A minibinder for protein-L-isoaspartate O-methyltransferase

The starting design is a helical minibinder of 64 residues. Its target is protein-L-isoaspartate O-methyltransferase, an enzyme that helps repair aged proteins.

Target sequence: MDLEKARFNMIEQQIRPWDVLDQEILDLLAVVKREQFVPQAYAALAFVDMEIPLPCGENMLPPRVEARLLQDLNVRKHENVLEIGAGSGYMAALLANRARHVLTVDVHPELVALARQNLANAGITNVDVAEGNAAEGWAVAAPYDVICISASVPEIPSAILSQVKVGGRIAAIVGSAPVMEARIITRASETEYQVVDLFETLAKPLEGAVQPSRFKF

Starting design: MSELMRFLIELLEEGVKKVDSLEELLHVAELFREYARRELPPDEFEEFDRRFQEIVKKYEKKFQ

The predicted pose of the binder on its target:
């Protein structure tokens, strides 16, 4: 199979029809080779718009979801990005192509190692991969211009909201199955946030996210 | 056969060559089937499913 033809098919037939209209994002998908981030047993799924299994019970998001989040985050070359949930490193690679620097965090040591190896093999040098629990953000290097949460959360923690700069954006998939919404949150001022709902989708929950308990009387 | 159905069959044929166990074969195959069910019209999915079953059975035998 001609890998470039397969990539072109995925972009033109499976991603572009889902409102990925920014040609720079489509060009990025052609350059960052998804198959370099996919486990070998699932290599054929690199060119199909669906979730792909990863170790530790995790998965890669569908590329249409990644493309839509990246498009609407509007990452600029001078900006620093936090990604929560490194996975295979694929989304970090996409973000890094647009950003000054990406810090991506994963709780799973095996995924940290996988992401580092995949990013190195792909020649991507402006990404750092850290091991840790970033369910409440990553305060050490805060604030960020962009925060991308590459898993679902029941709601966005206030700690993460405070770690994005004014004028900065957060991408998240918010809710609980079977109802979740991909959203962009823009910090419009020190105290004001604007929310744009993009589309309905489902994603595995972020490990380490804690739902507030309800108090009973 | 639509362009998407032909593309999925070609990908499946290449993908089954990369698995190292029956468990991986069946998991990869089911993921392809789920995608095809979602994306193909019902009549095209029926044709996809016939070809899909033939490919999977052929490769299952290689793990005996």
């Amino acid at each position: 199979m001609d890998l470039e033809k397969a990539r072109f098919n995925m972009i033109e037939q499976q991603i572009r029809p889902w409102d990925v209209l920014d040609q720079e994002i489509l060009d990025l998908l052609a350059v960052v080779k998804r198959e370099q981030f996919v486990p070998q047993a699932y290599a054929a799924l690199a060119f199909v718009d669906m979730e792909i299994p990863l170790p530790c019970g995790e998965n890669m998001l569908p590329p249409r979801v990644e493309a839509r989040l990246l498009q609407d985050l509007n990452v600029r070359k001078h900006e620093n990005v936090l990604e929560i949930g490194a996975g295979s490193g694929y989304m970090a690679a996409l973000l890094a192509n647009r950003a000054r620097h990406v810090l991506t965090v994963d709780v799973h040591p095996e995924l940290v190692a996988l992401a580092r190896q995949n990013l190195a093999n792909a020649g991507i040098t402006n990404v750092d991969v850290a091991e840790g629990n970033a369910a409440e953000g990553w305060a050490v290097a805060a604030p960020y211009d962009v925060i991308c949460i590459s898993a679902s959360v029941p709601e966005i923690p206030s700690a993460i909201l405070s770690q994005v700069k004014v004028g900065g954006r957060i991408a998240a998939i918010v809710g609980s199955a079977p109802v979740m919404e991909a959203r962009i949150i823009t910090r419009a001022s020190e105290t004001e946030y604007q929310v744009v709902d993009l589309f309905e989708t489902l994603a595995k929950p972020l490990e380490g996210a804690v739902q507030p308990s309800r108090f009973k009387f | 056969m639509s362009e998407l159905m032909r593309f999925l069959i070609e990908l499946l044929e290449e993908g089954v060559k990369k698995v190292d166990s029956l468990e991986e074969l069946l998991h990869v195959a089911e993921l392809f089937r789920e995608y095809a069910r979602r994306e193909l019209p019902p009549d095209e999915f029926e044709e996809f499913d016939r070809r899909f079953q033939e490919i999977v059975k052929k490769y299952e035998k290689k793990f005996q």

Every structure and outcome here is a computed view of the interface, and none comes from a laboratory measurement.

Binder helix 2 supplies most of the interface, lying along a stretch of target helix and loop. Its E24 rests against target A41, while H27 hydrogen-bonds to target Y42 and leans on both that residue and target P53. Binder V28 also meets target Y42, and binder L31 sits among target Y42, L45, M50 and P53. Binder F32 covers target A44 and L45. Farther along, binder Y35 lies against target V48 and M50 and hydrogen-bonds to target Q14. Binder R38 hydrogen-bonds to the backbone of target D49, close to the like charge of target R64.

On binder helix 1, F7 meets target A6 and N9, L11 meets target M1 and F47, and E14 also touches target M1. All mutations are in the binder. Each is made on the incumbent, the best design so far, and compared with it.

Trial 1. Mutant K18E; predicted target binding is preserved. The lysine, on helix 1, only brushes target Q40, A41 and A43. Glutamate reverses the charge and forms a hydrogen bond to target Q40. Such a bond may be worth little if it merely replaces bonds to water. The starting design remains the incumbent.

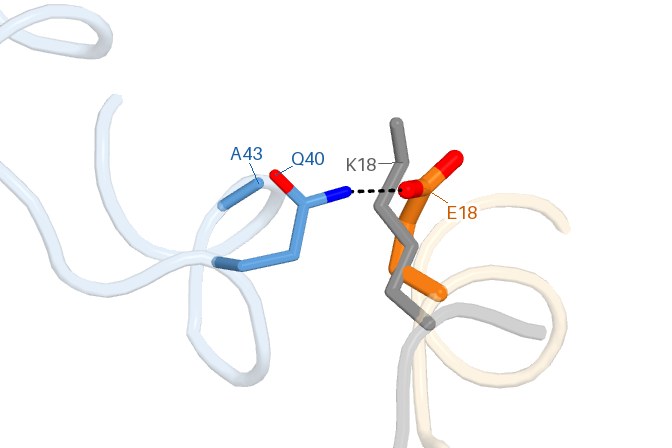
Close-up of K18E, with the old side chain in gray, the new one in orange, and target Q40 and A43 in blue. Throughout, dashed lines are the polar contacts of just the one model drawn; a bond that most other predictions lack is treated as absent in the text.

Trial 2. Bearing the Y35F mutation, the binder is predicted to bind with about the same strength. Removing the hydroxyl ends the hydrogen bond to target Q14, but the ring still lies against target Q14, V48 and M50 and also meets D49. This suggests that the hydroxyl is dispensable while the ring stays. The incumbent keeps tyrosine.

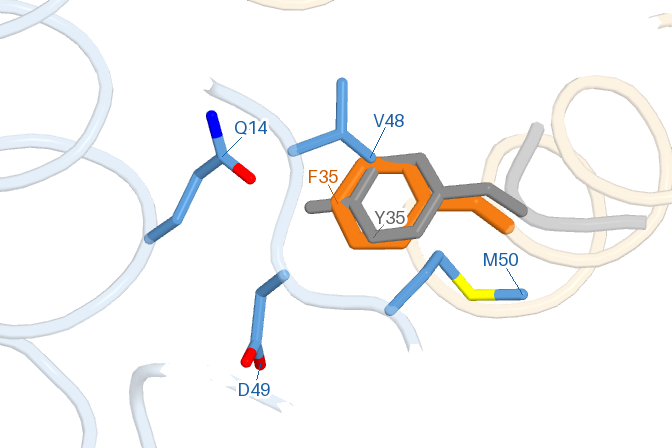
Close-up of Y35F with target Q14, V48, D49 and M50.

Trial 3. In terms of predicted binding, L31Y is a step backward from the incumbent. In the middle of helix 2, tyrosine retains leucine's contacts with target L45, M50 and P53 and reaches E51, but it loses target Y42. A long, flat ring probably fits this largely hydrophobic patch less well than a compact, branched side chain. Leucine stays.

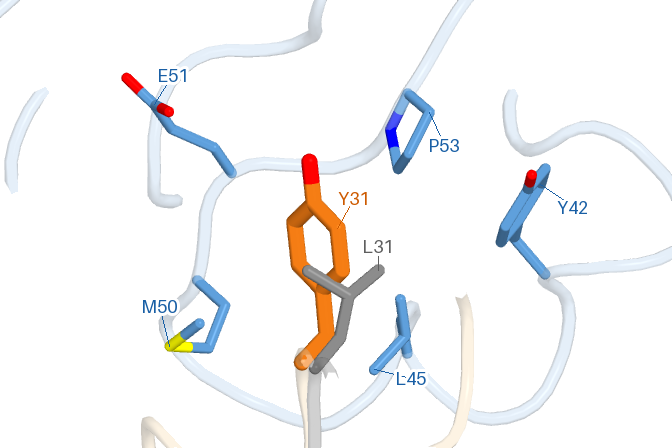
Close-up of L31Y with target Y42, L45, M50, E51 and P53.

Trial 4. Mutant Y35M; modelled target binding is diminished. Methionine touches target Q14 and M50 but gives up the hydrogen bond and the contact with target V48. Phenylalanine lacks the same bond at no evident cost, so the likelier cause is the exchange of a broad, rigid ring for a narrow, flexible chain. The mutation is dropped.

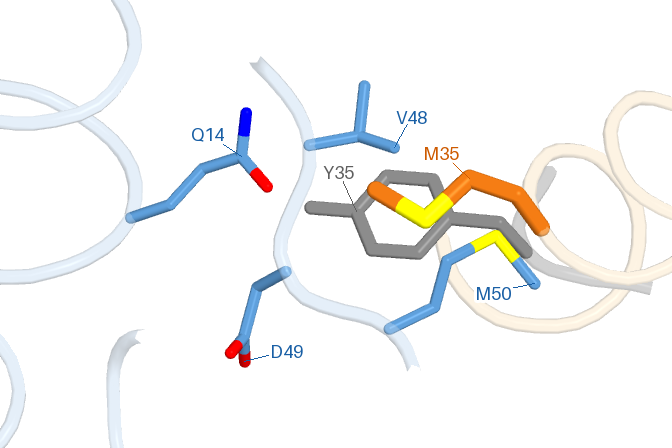
Close-up of Y35M with target Q14, V48, D49 and M50.

Trial 5. Bearing the L31V mutation, the binder is expected to bind less strongly. Valine still meets target L45 and M50 but no longer reaches target Y42 or P53. It is hydrophobic like leucine, yet shorter and less favorable in a helix. Nonpolar character alone seems insufficient here, and the incumbent is unchanged.

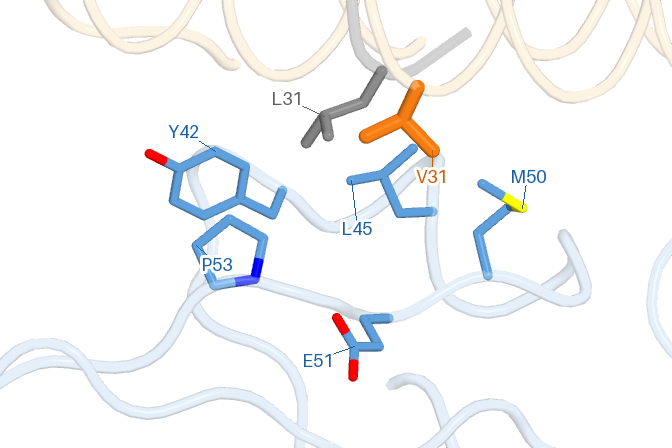
Close-up of L31V with target Y42, L45, M50, E51 and P53.

Trial 6. In terms of computed binding, F32I is neither a gain nor a loss. On helix 2, isoleucine holds on to target L45 and lets go of target A44. Contacts along helix 1 also change: binder L11 gains target L45 and V48 but loses M1, and binder F7 leaves target A6 and N9. These changes may roughly cancel. The incumbent keeps phenylalanine.

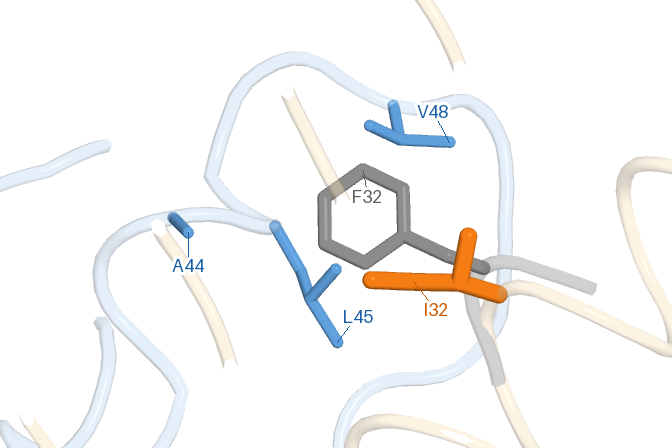
Close-up of F32I with target A44, L45 and V48.

Trial 7. Mutant F7W; predicted target binding is preserved. Phenylalanine on helix 1 rests against target A6 and N9, whereas tryptophan settles against target Q14, F47 and V48. The larger ring finds more hydrophobic partners but abandons the old ones, which may explain why it brings no net benefit. It is not carried forward.

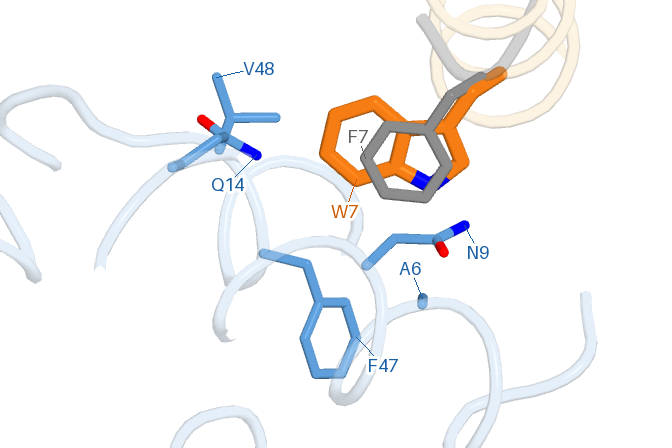
Close-up of F7W with target A6, N9, Q14, F47 and V48.

Trial 8. Bearing the L8Q mutation, the binder is predicted to bind far less strongly. Leucine on helix 1 only grazes target V48, yet with glutamine the binder can no longer be placed reliably on the target. So faint a contact hardly explains the loss. Leucine may instead help hold the binder's helices together, in a spot where a polar amide is costly to bury. The mutation is discarded.

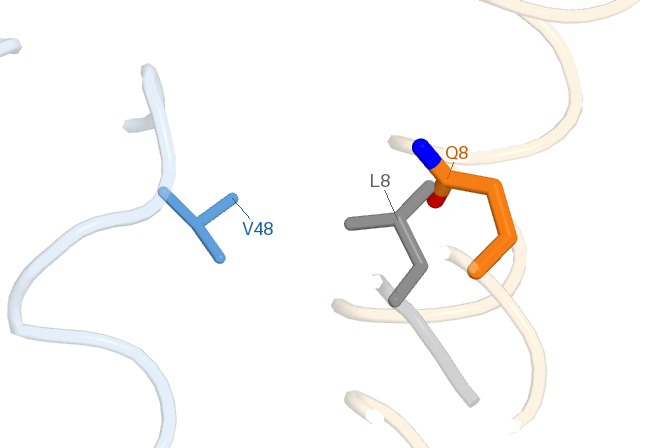
Close-up of L8Q with target V48.

Trial 9. In terms of modelled binding, H27W is a large step backward from the incumbent. Histidine on helix 2 hydrogen-bonds to target Y42 and nestles against target Y42 and P53. With tryptophan, the binding arrangement becomes too uncertain to describe. The bulkier ring plausibly crowds the site and cannot reproduce histidine's hydrogen-bond geometry, though this trial cannot separate those effects. Histidine stays.

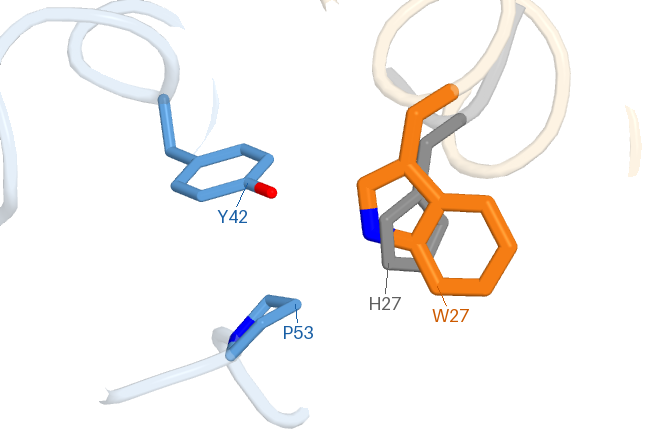
Close-up of H27W with target Y42 and P53.

Trial 10. Mutant L11F; computed target binding is diminished. On helix 1, phenylalanine keeps leucine's contacts with target M1 and F47 and adds target A6. The contacts therefore do not explain the decline. One possibility is that the rigid ring fits awkwardly where leucine can adjust. The incumbent keeps leucine.

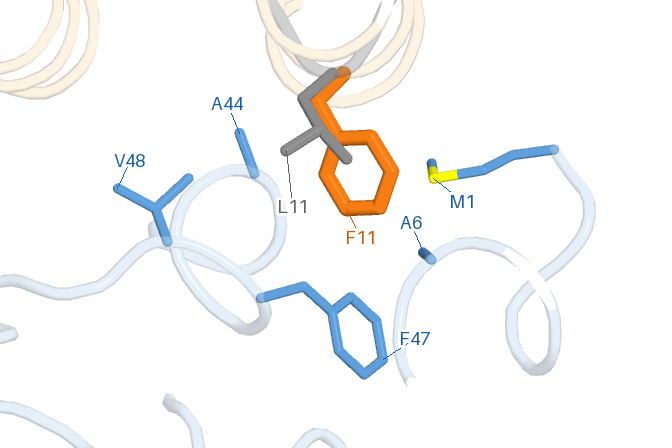
Close-up of L11F with target M1, A6, A44, F47 and V48.

Trial 11. Bearing the F7K mutation, the binder is expected to bind with much the same strength. Lysine gives up the ring's packing against target A6 and N9 and only skims target N9 and Q13. Elsewhere, binder E14 gains a hydrogen bond to the backbone of target M1, while binder Y35 loses its bond to target Q14. Since both tryptophan and lysine are tolerated, position 7 appears peripheral. The incumbent stands.

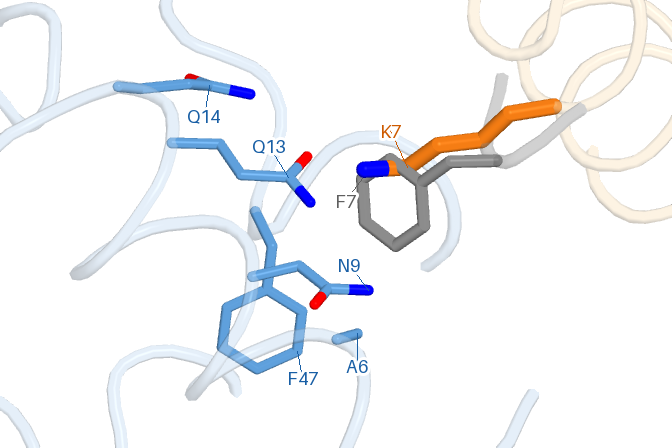
Close-up of F7K with target A6, N9, Q13, Q14 and F47.

Trial 12. In terms of predicted binding, V16A is level with the incumbent. Neither valine nor alanine at this helix 1 position makes lasting contact with the target. A hydrogen bond appears between binder E3 and target Q13, with no evident benefit. The binder seems able to absorb the smaller side chain, but the mutation is not kept.

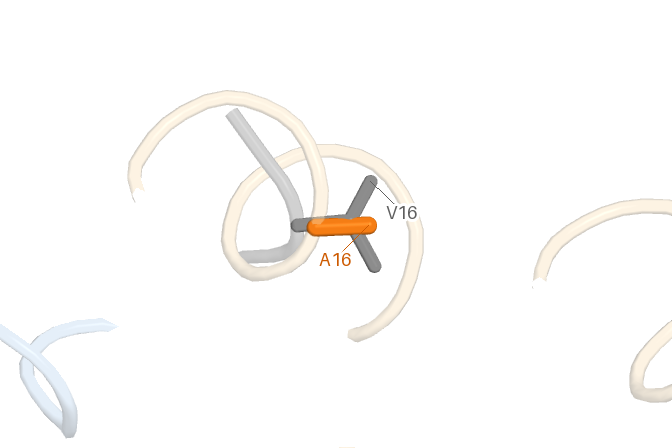
Close-up of V16A, with no target residue near enough to be drawn.

Trial 13. Mutant L31H; modelled target binding is diminished. Histidine keeps target L45, M50 and P53 but loses target Y42. Binder R38 is no longer close to the like charge of target R64, yet any relief is not enough. Tyrosine, valine and histidine at position 31 all forfeit target Y42, suggesting that leucine's shape is what lets it span the patch. Leucine is retained.

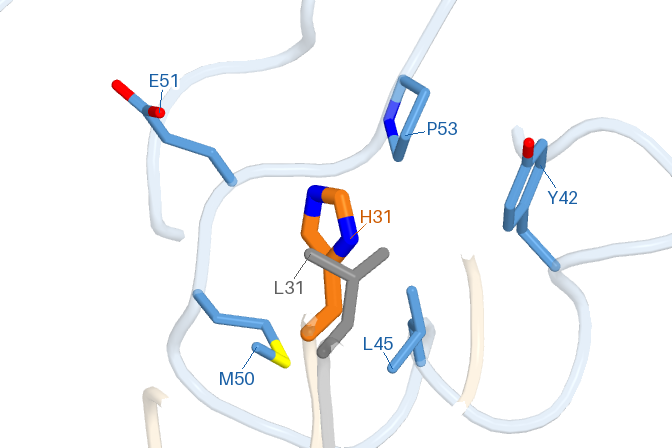
Close-up of L31H with target Y42, L45, M50, E51 and P53.

Trial 14. Bearing the V28L mutation, the binder is predicted to bind with essentially unchanged strength. The longer side chain on helix 2 keeps target Y42 and extends to target L45. Meanwhile, binder R38 loses both its hydrogen bond to the backbone of target D49 and its proximity to target R64. Extra packing and less repulsion may offset the missing bond. Valine stays.

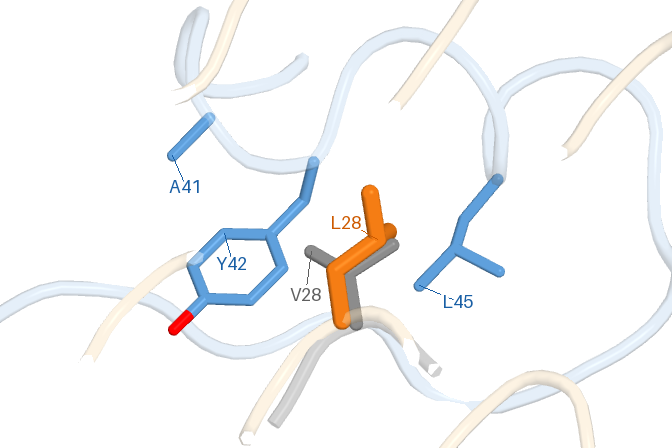
Close-up of V28L with target A41, Y42 and L45.

Trial 15. In terms of computed binding, Y35R is a step backward from the incumbent. Arginine preserves the hydrogen bond to target Q14 and the contact with target V48. It also lies against target D49 and bonds to its backbone, but loses target M50. Taken with phenylalanine and methionine, this suggests that position 35 depends more on an aromatic ring covering both target V48 and M50 than on hydrogen bonds. Tyrosine is retained.

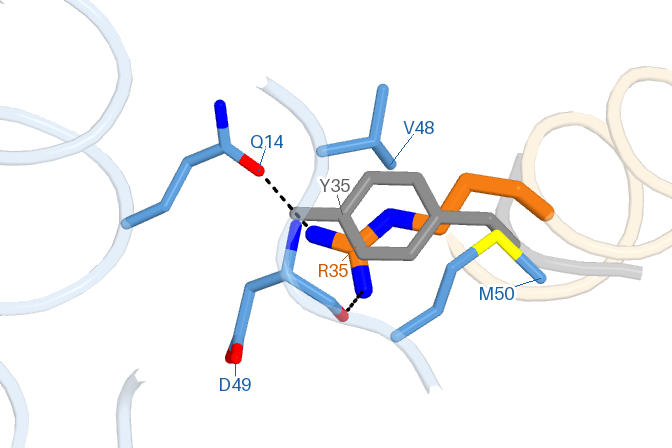
Close-up of Y35R with target Q14, V48, D49 and M50.

Trial 16. Mutant K18N; predicted target binding is enhanced. Where lysine only brushes target Q40, A41 and A43, asparagine sits against target A41. A short, neutral side chain may settle at this edge more easily than a long, charged one. Removing the positive charge is unlikely to be the whole story, because glutamate brings no gain. K18N is carried forward in the new incumbent.

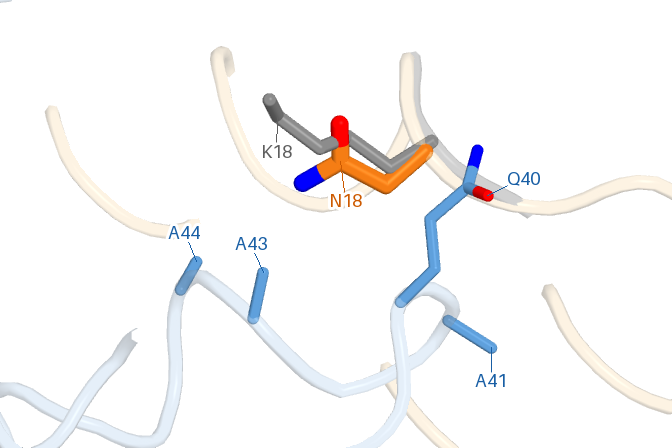
Close-up of K18N with target Q40, A41, A43 and A44.

Trial 17. Bearing the E39K mutation, the binder is expected to bind about as strongly as the K18N incumbent. This helix 2 position has no persistent target contact as either glutamate or lysine. Reversing a charge in the vicinity of target R64 might matter, but distance and solvent probably mute the effect. Glutamate stays.

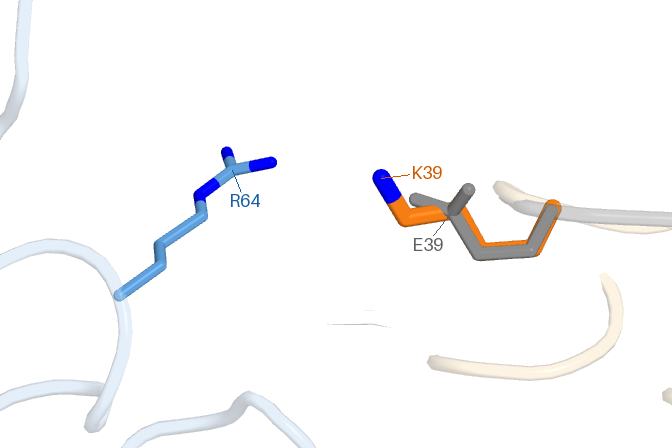
Close-up of E39K with target R64.

Trial 18. In terms of predicted binding, F52L is an improvement over the incumbent. The position lies on helix 3, and neither side chain makes sustained contact with the target. The change at the interface is indirect, as binder N18 now rests against target Q40. The smaller leucine may let the helices settle differently, although the contacts do not establish this. F52L joins K18N in the incumbent.

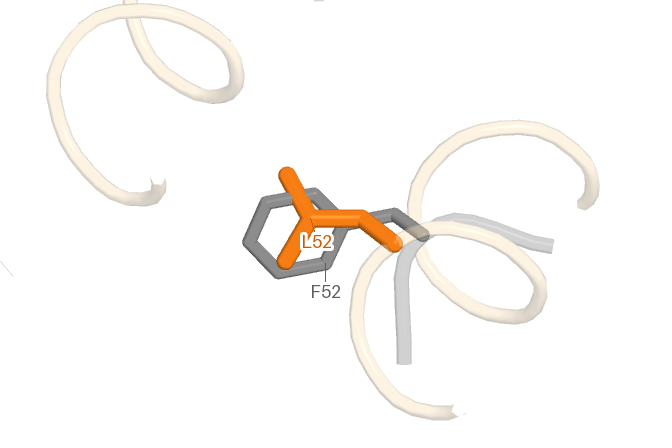
Close-up of F52L, with no target residue near enough to be drawn.

The best design overall is K18N+F52L: MSELMRFLIELLEEGVKNVDSLEELLHVAELFREYARRELPPDEFEEFDRRLQEIVKKYEKKFQ

Its predicted binding is far better than that of the starting design, and its interface is modelled with confidence. The main starting contacts persist, and binder Y35 also meets target D49. Binder N18 lies against target Q40, with target A41 no longer a steady partner. F52L is tried only alongside K18N, so its effect alone is unknown.

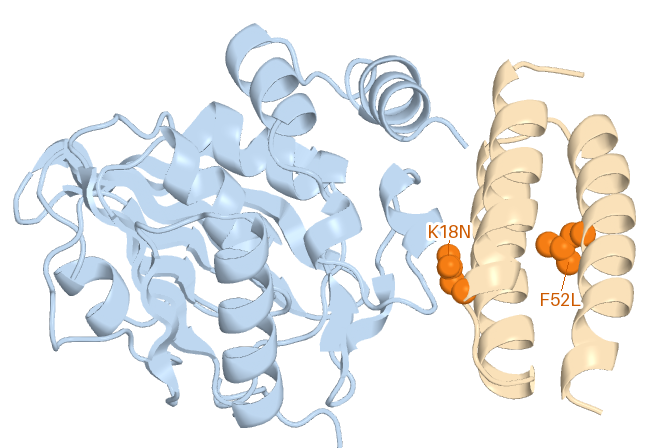
The whole final complex, with the target in pale blue, the binder in pale orange, and the side chains of K18N+F52L as orange spheres.

The predictions favor a binder whose helix 2 closely matches the largely hydrophobic surface formed by target Y42, L45, V48, M50 and P53. Among the residues tried, that means a compact, hydrogen-bonding histidine at binder position 27, leucine at 31, and an aromatic tyrosine or phenylalanine at 35. On helix 1 they favor leucine at 8 and 11 and a short, neutral asparagine at 18, supported by leucine at 52 on helix 3. Binder positions 7, 16, 28, 32 and 39 accept the mutations tried without gain. The predictions argue against a polar side chain at 8, bulkier rings at 11 or 27, replacements at 31 that lose target Y42, and giving up the ring at 35, even for an extra hydrogen bond.